# Minibinder mutations against the Spo0A C-terminal domain

The starting design was a 66-residue minibinder modelled against the sporulation initiation factor Spo0A C-terminal domain-containing protein from Neglectibacter timonensis. All structures and outcomes here were predicted by computation, and no binding was measured.

Target sequence: MTNSTGTAGGLLDRVAKHRTRIGYGYLETAVELVIRKGVFPAKGLMKLYGEIAEREKKSARTVSRDIARAVEDLWECGDVKLLQKLLDRQMISGTSPGETIFLLANYLSGGKIRLK

Starting binder sequence: SEEEEENELLVFAASTYMEYSPDPEEVKKEYEEVLKDLEESGNEKFVEELKKKYAEYLEKQKKKQQ

The two are predicted to dock like this:
Amino acid sequence: MTNSTGTAGGLLDRVAKHRTRIGYGYLETAVELVIRKGVFPAKGLMKLYGEIAEREKKSARTVSRDIARAVEDLWECGDVKLLQKLLDRQMISGTSPGETIFLLANYLSGGKIRLK
Amino acid sequence: SEEEEENELLVFAASTYMEYSPDPEEVKKEYEEVLKDLEESGNEKFVEELKKKYAEYLEKQKKKQQ
């Protein structure tokens, strides 16, 4: 099976209805950082958000809240069926921000994200 | 709690490898790293959950080999 390795931005463009909300930009950046690092920081999510916050001149709490709202919007208003098909996980829905970041990063990297 | 959410996330991520990775040795390595982390932090509930998921994974792998 050929695994399409699109970009985080391209994937979100396809599935997010309210794509221009600022939290989608932070979510996109979070996913890109995890892919670039090759490591998912399960116990360091706030540090990851802090990296984004520093670049955006925001607080980590603001980034976290905006990402959470974007993730909520994604599952409530987005093209969930397309997202489930792309992720090959028909029973997945309503994932937390951290779970969503991991799923997207793992999918887009072709399963190359290490844990820790 | 925040610690509980982090542990849930670790188990979630490890189980995702069990679903996606075509390489059983890679799955085993990631499983063992998460297991070690949970055991060192004393999170017996999550240790047992992770072990159950991995046992189920191994059973599925054996059936695929048949």

Binder helix 1 made most of the contacts. Its L9, F12, A13, T16 and Y17 covered a largely nonpolar target surface including F40, F102, L103 and L115. At one end, binder E6 and L10 met target K43; at the other, binder Y20 reached target L87 and R89. From helix 2, E30 and V34 engaged target L115, and D37 formed a salt bridge with target K43. All mutations below were made in the binder.

## F12E

Owing to F12E, the predicted complex weakened sharply. In helix 1, F12 had rested against target E99, F102 and L103, and the variant could not be placed reliably. Glutamate removed an aromatic surface and brought a negative charge near E99, either of which could explain the loss.

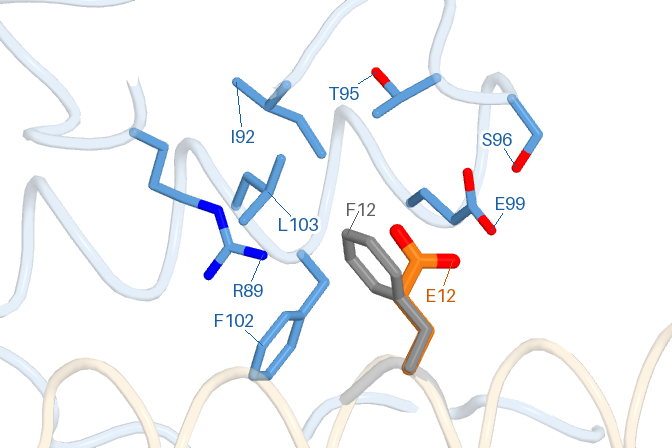
F12E laid onto the earlier design's pose near target E99, F102 and L103, with the old side chain gray, the new one orange and target residues blue. The close-ups each come from a single predicted structure, whose polar contacts are dashed; only those that persist from model to model count as bonds in the text.

## F12N+Y20W

The F12N+Y20W variant was predicted to bind far less tightly than the starting design, still the best design so far. Its position on the target became uncertain. Asparagine offered little to the nonpolar neighbors of F12, while tryptophan lacked the hydroxyl with which Y20 could hydrogen-bond to the backbone of target L87. The two effects could not be separated.

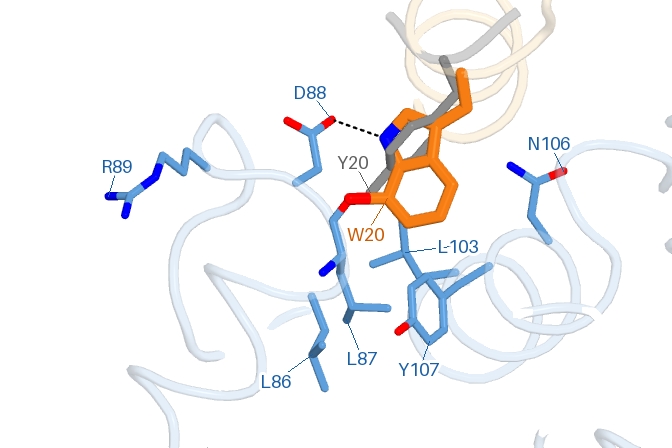
Y20W with target L87, D88, R89 and N106.

## E6Y

E6Y rendered the binder less potent in the prediction. Early in helix 1, E6 had lain against target K43; with tyrosine, no dependable binding arrangement emerged. An acidic side chain may suit the lysine better than a bulky ring, although the original contact was not a salt bridge.

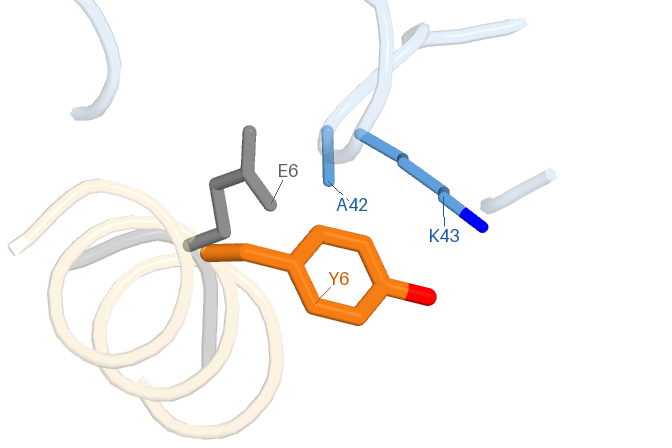
E6Y with target A42 and K43.

## L9F+E19Q

With L9F+E19Q applied, contact with the target was expected to weaken. L9 had fitted among target F40, A42, L45, G98 and E99. Phenylalanine kept F40 and E99 but traded the others for F102 and L115, and binder E6 and L10 lost their hold on the target's A42–K43 loop.

There were gains farther along helix 1. Where E19 had only grazed target R89, glutamine hydrogen-bonded to it and to the backbone of L87 and D88. Binder S15 also bonded to R89, and T16 reached target L103 and N106. The larger ring may have shifted the helix, though this pair did not isolate the cause.

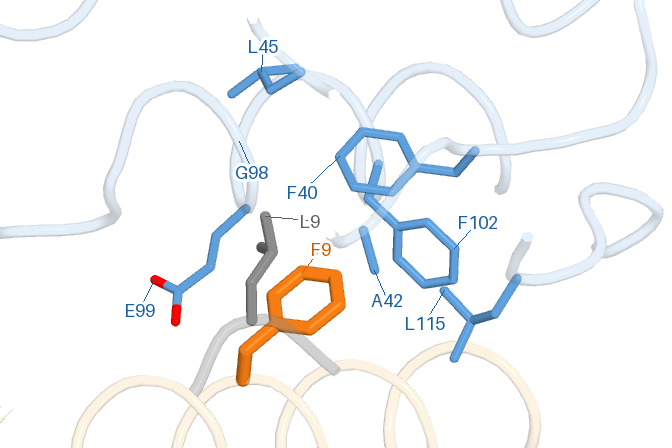
L9F with target F40, A42, L45, G98, E99, F102 and L115.

## L9Q+F12L

Computationally, the binder carrying L9Q+F12L bound much less favorably than the best design so far. No clear docking position remained. Glutamine put a polar amide into the mostly nonpolar recess around L9, and leucine offered less surface than F12 to target F102 and L103. Either could have undermined this stretch of helix 1.

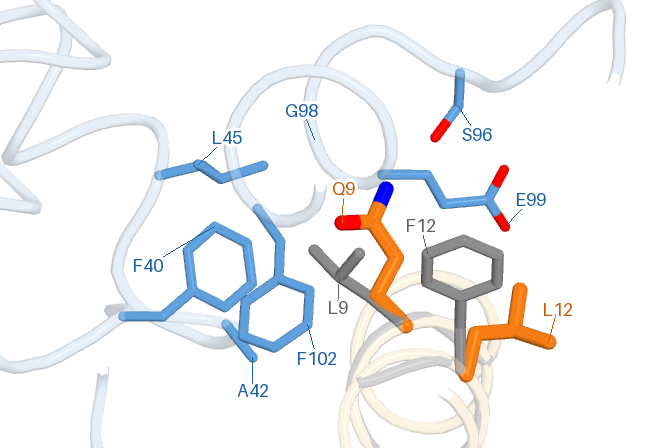
L9Q+F12L laid onto the earlier design's pose near target F40, A42, L45, E99 and F102.

## A14F

Owing to A14F, the modelled complex strengthened. Alanine in helix 1 had scarcely reached target L115, whereas phenylalanine lay against it, probably covering nonpolar surface that had been left open. Binder N7 gained a hydrogen bond to target K43, and A13 met target F40. Binder L10 lost K43, and Y17 lost its bond to the backbone of target I113. A14F was carried forward.

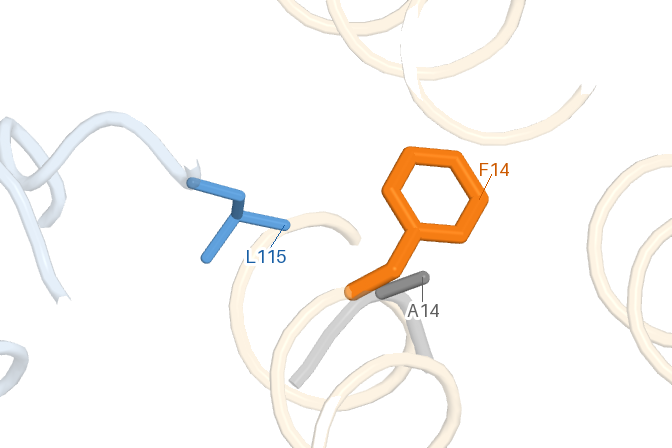
A14F with target L115.

## E19Q

The E19Q variant was predicted to bind about as tightly as the best design so far. In the A14F background, E19 formed a salt bridge with target R89. Glutamine replaced this with a hydrogen bond to the backbone of target D88, apparently an even exchange. This also suggested that L9F had been the costly half of L9F+E19Q, although the background differed. E19 was retained.

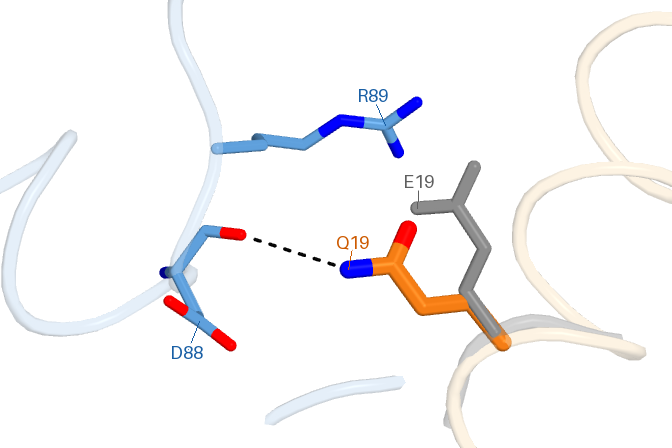
E19Q with target D88 and R89.

## A13G+T16R

A13G+T16R rendered the binder far less potent in the model, and its placement became unreliable. A13 had nestled against target F40, F102 and L115, and T16 against F102 and L103. Glycine removed a methyl group and tends to destabilize helices, while arginine brought bulk and charge to a nonpolar surface. Both were plausible causes.

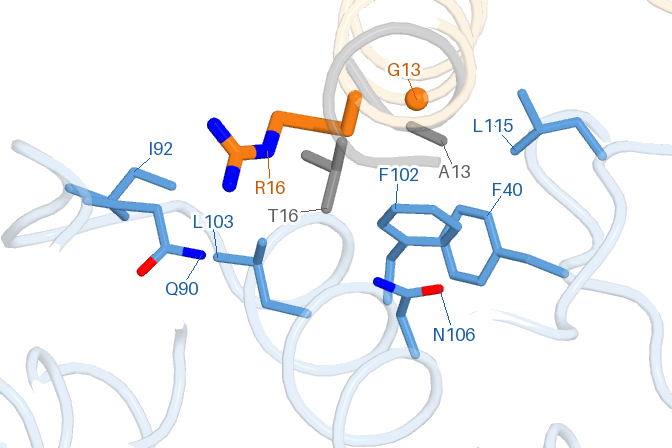
A13G+T16R with target F40, F102, L103, N106 and L115.

## F14W

With F14W applied, contact with the target was expected to weaken. Tryptophan still lay against target L115, but binder V34 lost that residue, and binder E30 no longer rested against target R114. The larger ring may have crowded helix 2 away from the target's tail, suggesting a size limit at position 14.

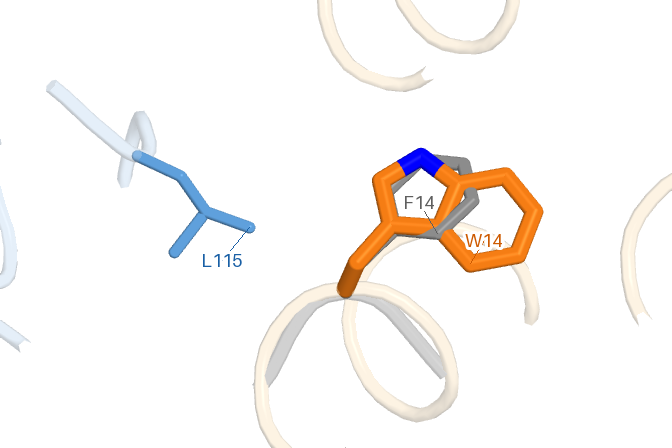
F14W with target L115.

## A13F

Computationally, the binder carrying A13F bound less favorably than the best design so far. Phenylalanine kept target F102 and L115 but exchanged F40 for R114. Binder Y17 and E26 also gained R114, and F12 gained F102. However, the binder lost the N7 bond to K43, the F14 contact with L115 and the E30 packing against R114. The ring seemed to fit only by rearranging its surroundings.

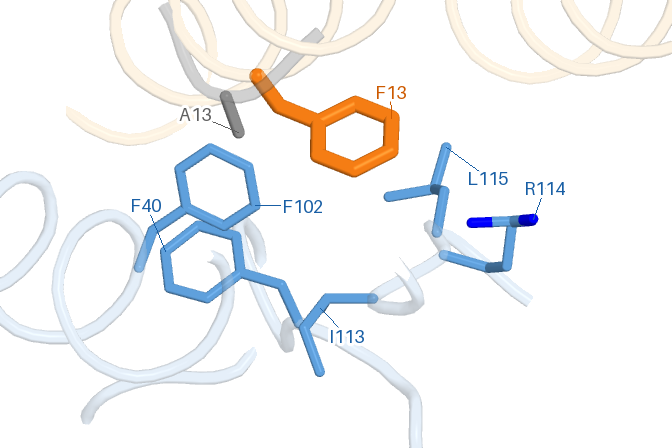
A13F with target F40, F102, R114 and L115.

## A13I

Owing to A13I, the predicted complex weakened greatly. Isoleucine touched the same target residues as alanine, F40, F102 and L115, but binder L9 lost target A42 and L45, and N7 lost its bond to K43. The branched side chain probably propped helix 1 away from the surface. Together with A13F, this pointed to very little spare room at position 13.

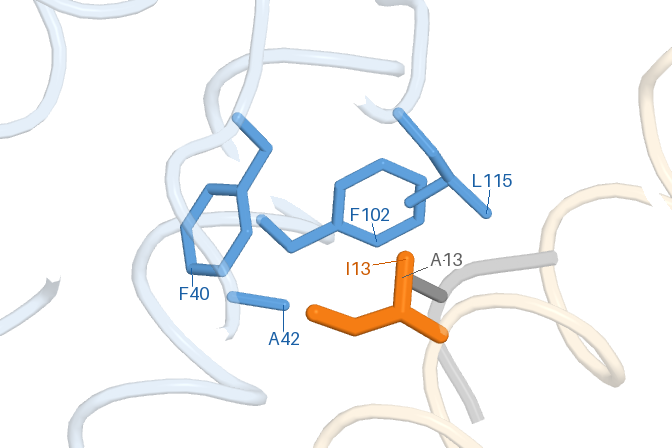
A13I with target F40, A42, F102 and L115.

## E30I+D37E

The E30I+D37E variant was predicted to bind less tightly than the best design so far. In helix 2, E30 had formed a salt bridge with target R114 and a hydrogen bond to the backbone of L115; isoleucine made only nonpolar contact with L115. Lengthening D37 to glutamate reduced its salt bridge with target K43 to a glancing contact. Binder E26 picked up R114 and F12 reached target I92, but V34 lost L115. The lost polar interactions may have mattered, though neither mutation was tested alone.

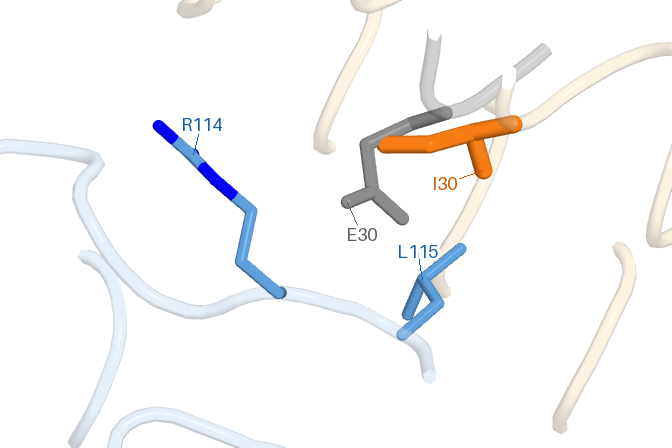
E30I with target R114 and L115.

## L9I+E30Y

L9I+E30Y rendered the binder much less potent in the prediction, leaving its position on the target unresolved. Isoleucine branches closer to the backbone than leucine and may have fitted poorly among target F40, A42 and L45. Tyrosine could not reproduce the E30 salt bridge with target R114. The share of each remained unknown.

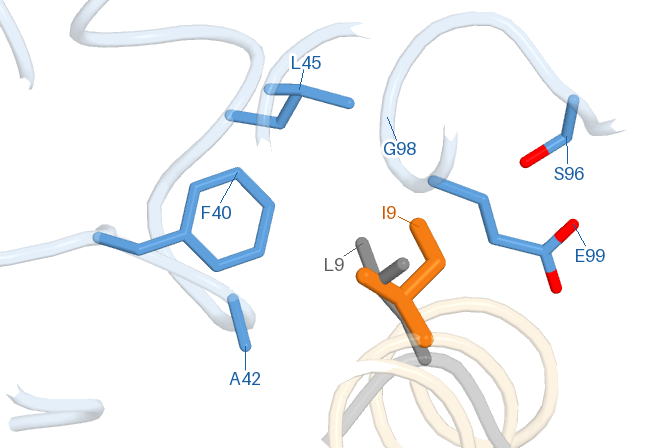
L9I with target F40, A42, L45, G98 and E99.

## E33Q+D37S

With E33Q+D37S applied, contact with the target was expected to strengthen. Both helix 2 positions gave up salt bridges, E33 with target R114 and D37 with target K43. Glutamine only brushed target L115, while residue 37, now serine, hydrogen-bonded to K43 through both side chain and backbone. That close pairing may have helped, as may reduced repulsion among the binder's many acidic residues. The two mutations were carried forward together, alongside A14F.

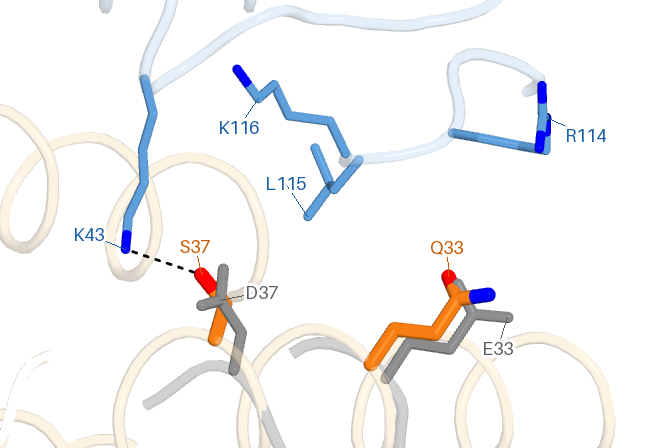
E33Q+D37S with target K43, R114, L115 and K116.

## N7V+F14W

Computationally, the binder carrying N7V+F14W bound far less favorably than the best design so far. Valine could not replace the hydrogen bond from N7 to target K43 and made no lasting contact. Tryptophan stayed against target L115, and binder V34 again lost it. The drop was larger than for F14W alone, hinting at an added cost from N7V, although the background had changed.

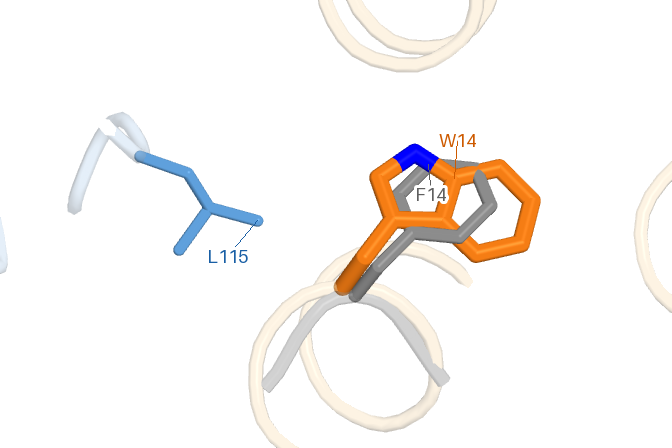
F14W with target L115.

## L10V+F12L

Owing to L10V+F12L, the modelled complex weakened severely, and the binder had no well-defined placement. L10 had contacted target A42, and F12 had contacted I92, E99 and L103. Both replacements were nonpolar but smaller, so hydrophobic character alone seemed insufficient here. Every variant replacing F12 had fared much worse, though only F12E tested that position alone.

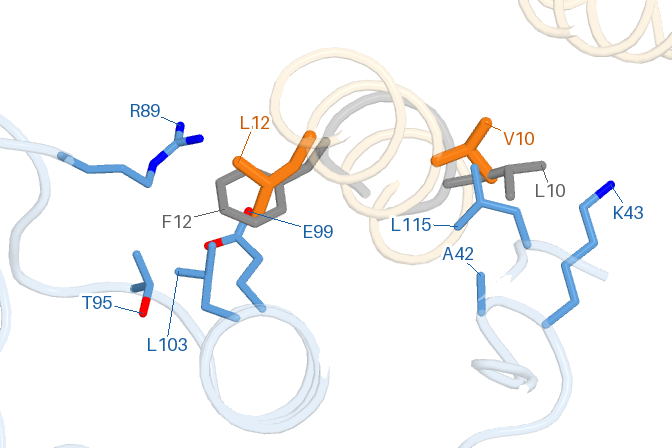
L10V+F12L with target A42, K43, E99, L103 and L115.

## N7K+Y20F

The N7K+Y20F variant was predicted to bind less tightly than the best design so far. Lysine lost the N7 hydrogen bond to target K43 and found no stable partner, perhaps because like charges repel. Phenylalanine lost the Y20 bond to the backbone of target L87 and only skimmed L87 and N106. Polar contacts thus disappeared at both ends of helix 1, and either loss could have contributed.

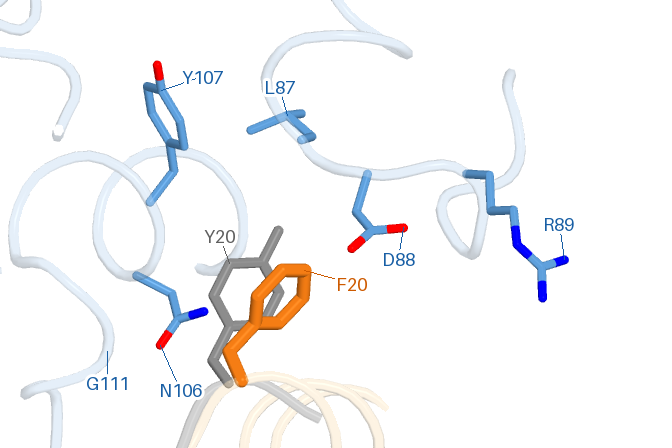
Y20F with target L87, D88, R89 and N106.

## P22K+Q33K

P22K+Q33K rendered the binder more potent in the prediction. Position 22, in the loop after helix 1, made no persistent target contact as either proline or lysine. At position 33, the faint glutamine contact with target L115 became a lysine hydrogen bond to its backbone. That bond offered the most direct explanation, but an effect of P22K on the loop or overall charge could not be excluded. Both were carried forward.

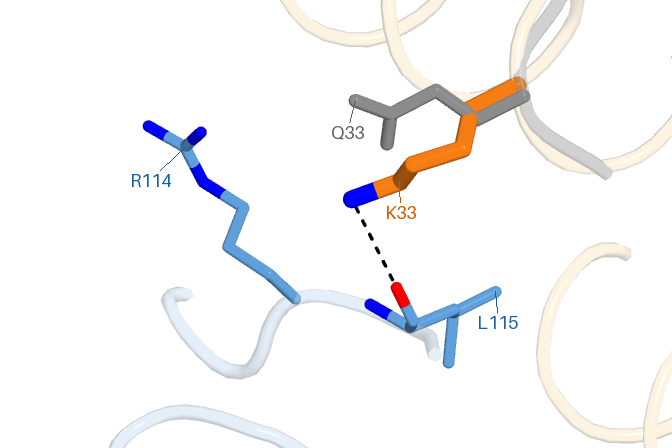
Q33K with target R114 and L115.

## V34D

With V34D applied, contact with the target was expected to weaken drastically. V34 in helix 2 had rested against target L115, and with aspartate the model no longer placed the binder convincingly. A charged group probably sat poorly in the nonpolar cluster around that leucine and may also have disturbed the helix. V34 was retained.

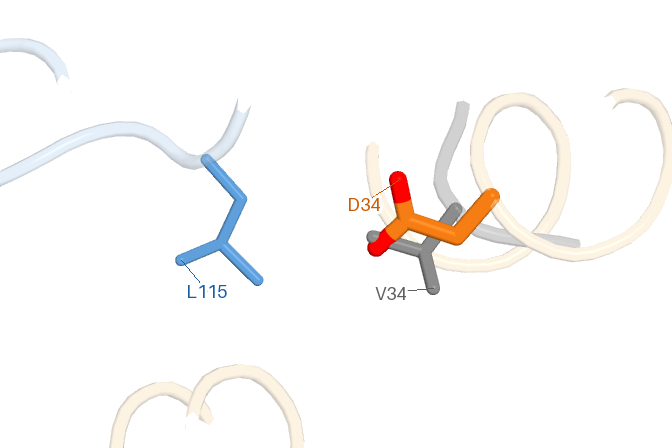
V34D with target L115.

## The final design

The best design overall carried A14F+P22K+E33K+D37S, with position 33 having passed through glutamine. It was predicted to bind far better than the starting design, and its interface was modelled with confidence.

Final binder sequence: SEEEEENELLVFAFSTYMEYSKDPEEVKKEYEKVLKSLEESGNEKFVEELKKKYAEYLEKQKKKQQ

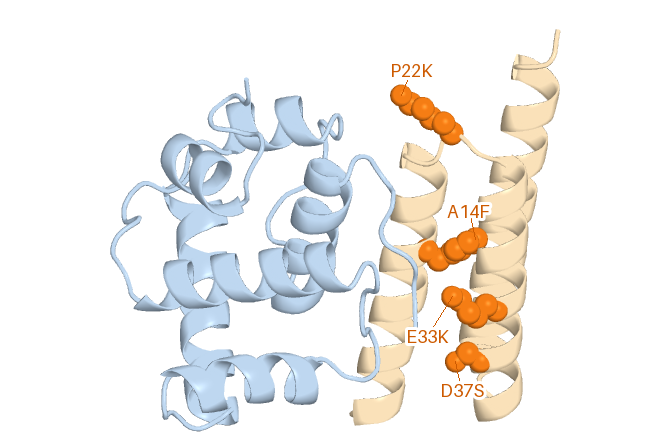
The whole final complex, with the target pale blue, the binder pale orange and the side chains that differ from the start as orange spheres.

## What this target wants from a binder

The predictions favored a closely fitted nonpolar face on helix 1: leucine at binder position 9 against target F40 and A42, phenylalanine at 12 against I92, E99 and L103, and a small alanine at 13 against F40, F102 and L115. Target L115 was best enclosed by binder L10, A13, F14 and V34, with phenylalanine at 14 preferred over both alanine and tryptophan.

Around this core, the favored designs had polar partners for the target's loops. Binder E6, N7 and S37 met K43, Y20 bonded to the L87 backbone, E26 and E30 paired with R114, and E30 and K33 bonded to the L115 backbone. Most of these preferences came from paired mutations or final contacts and were less certain. Position 19 accepted glutamate or glutamine.

The predictions argued against negative charge at binder positions 12 and 34, extra bulk at 13, tryptophan at 14 and tyrosine at 6. Variants that changed L9 or stripped polar contacts from 7, 20 or 30 also fared worse, always with a second mutation present.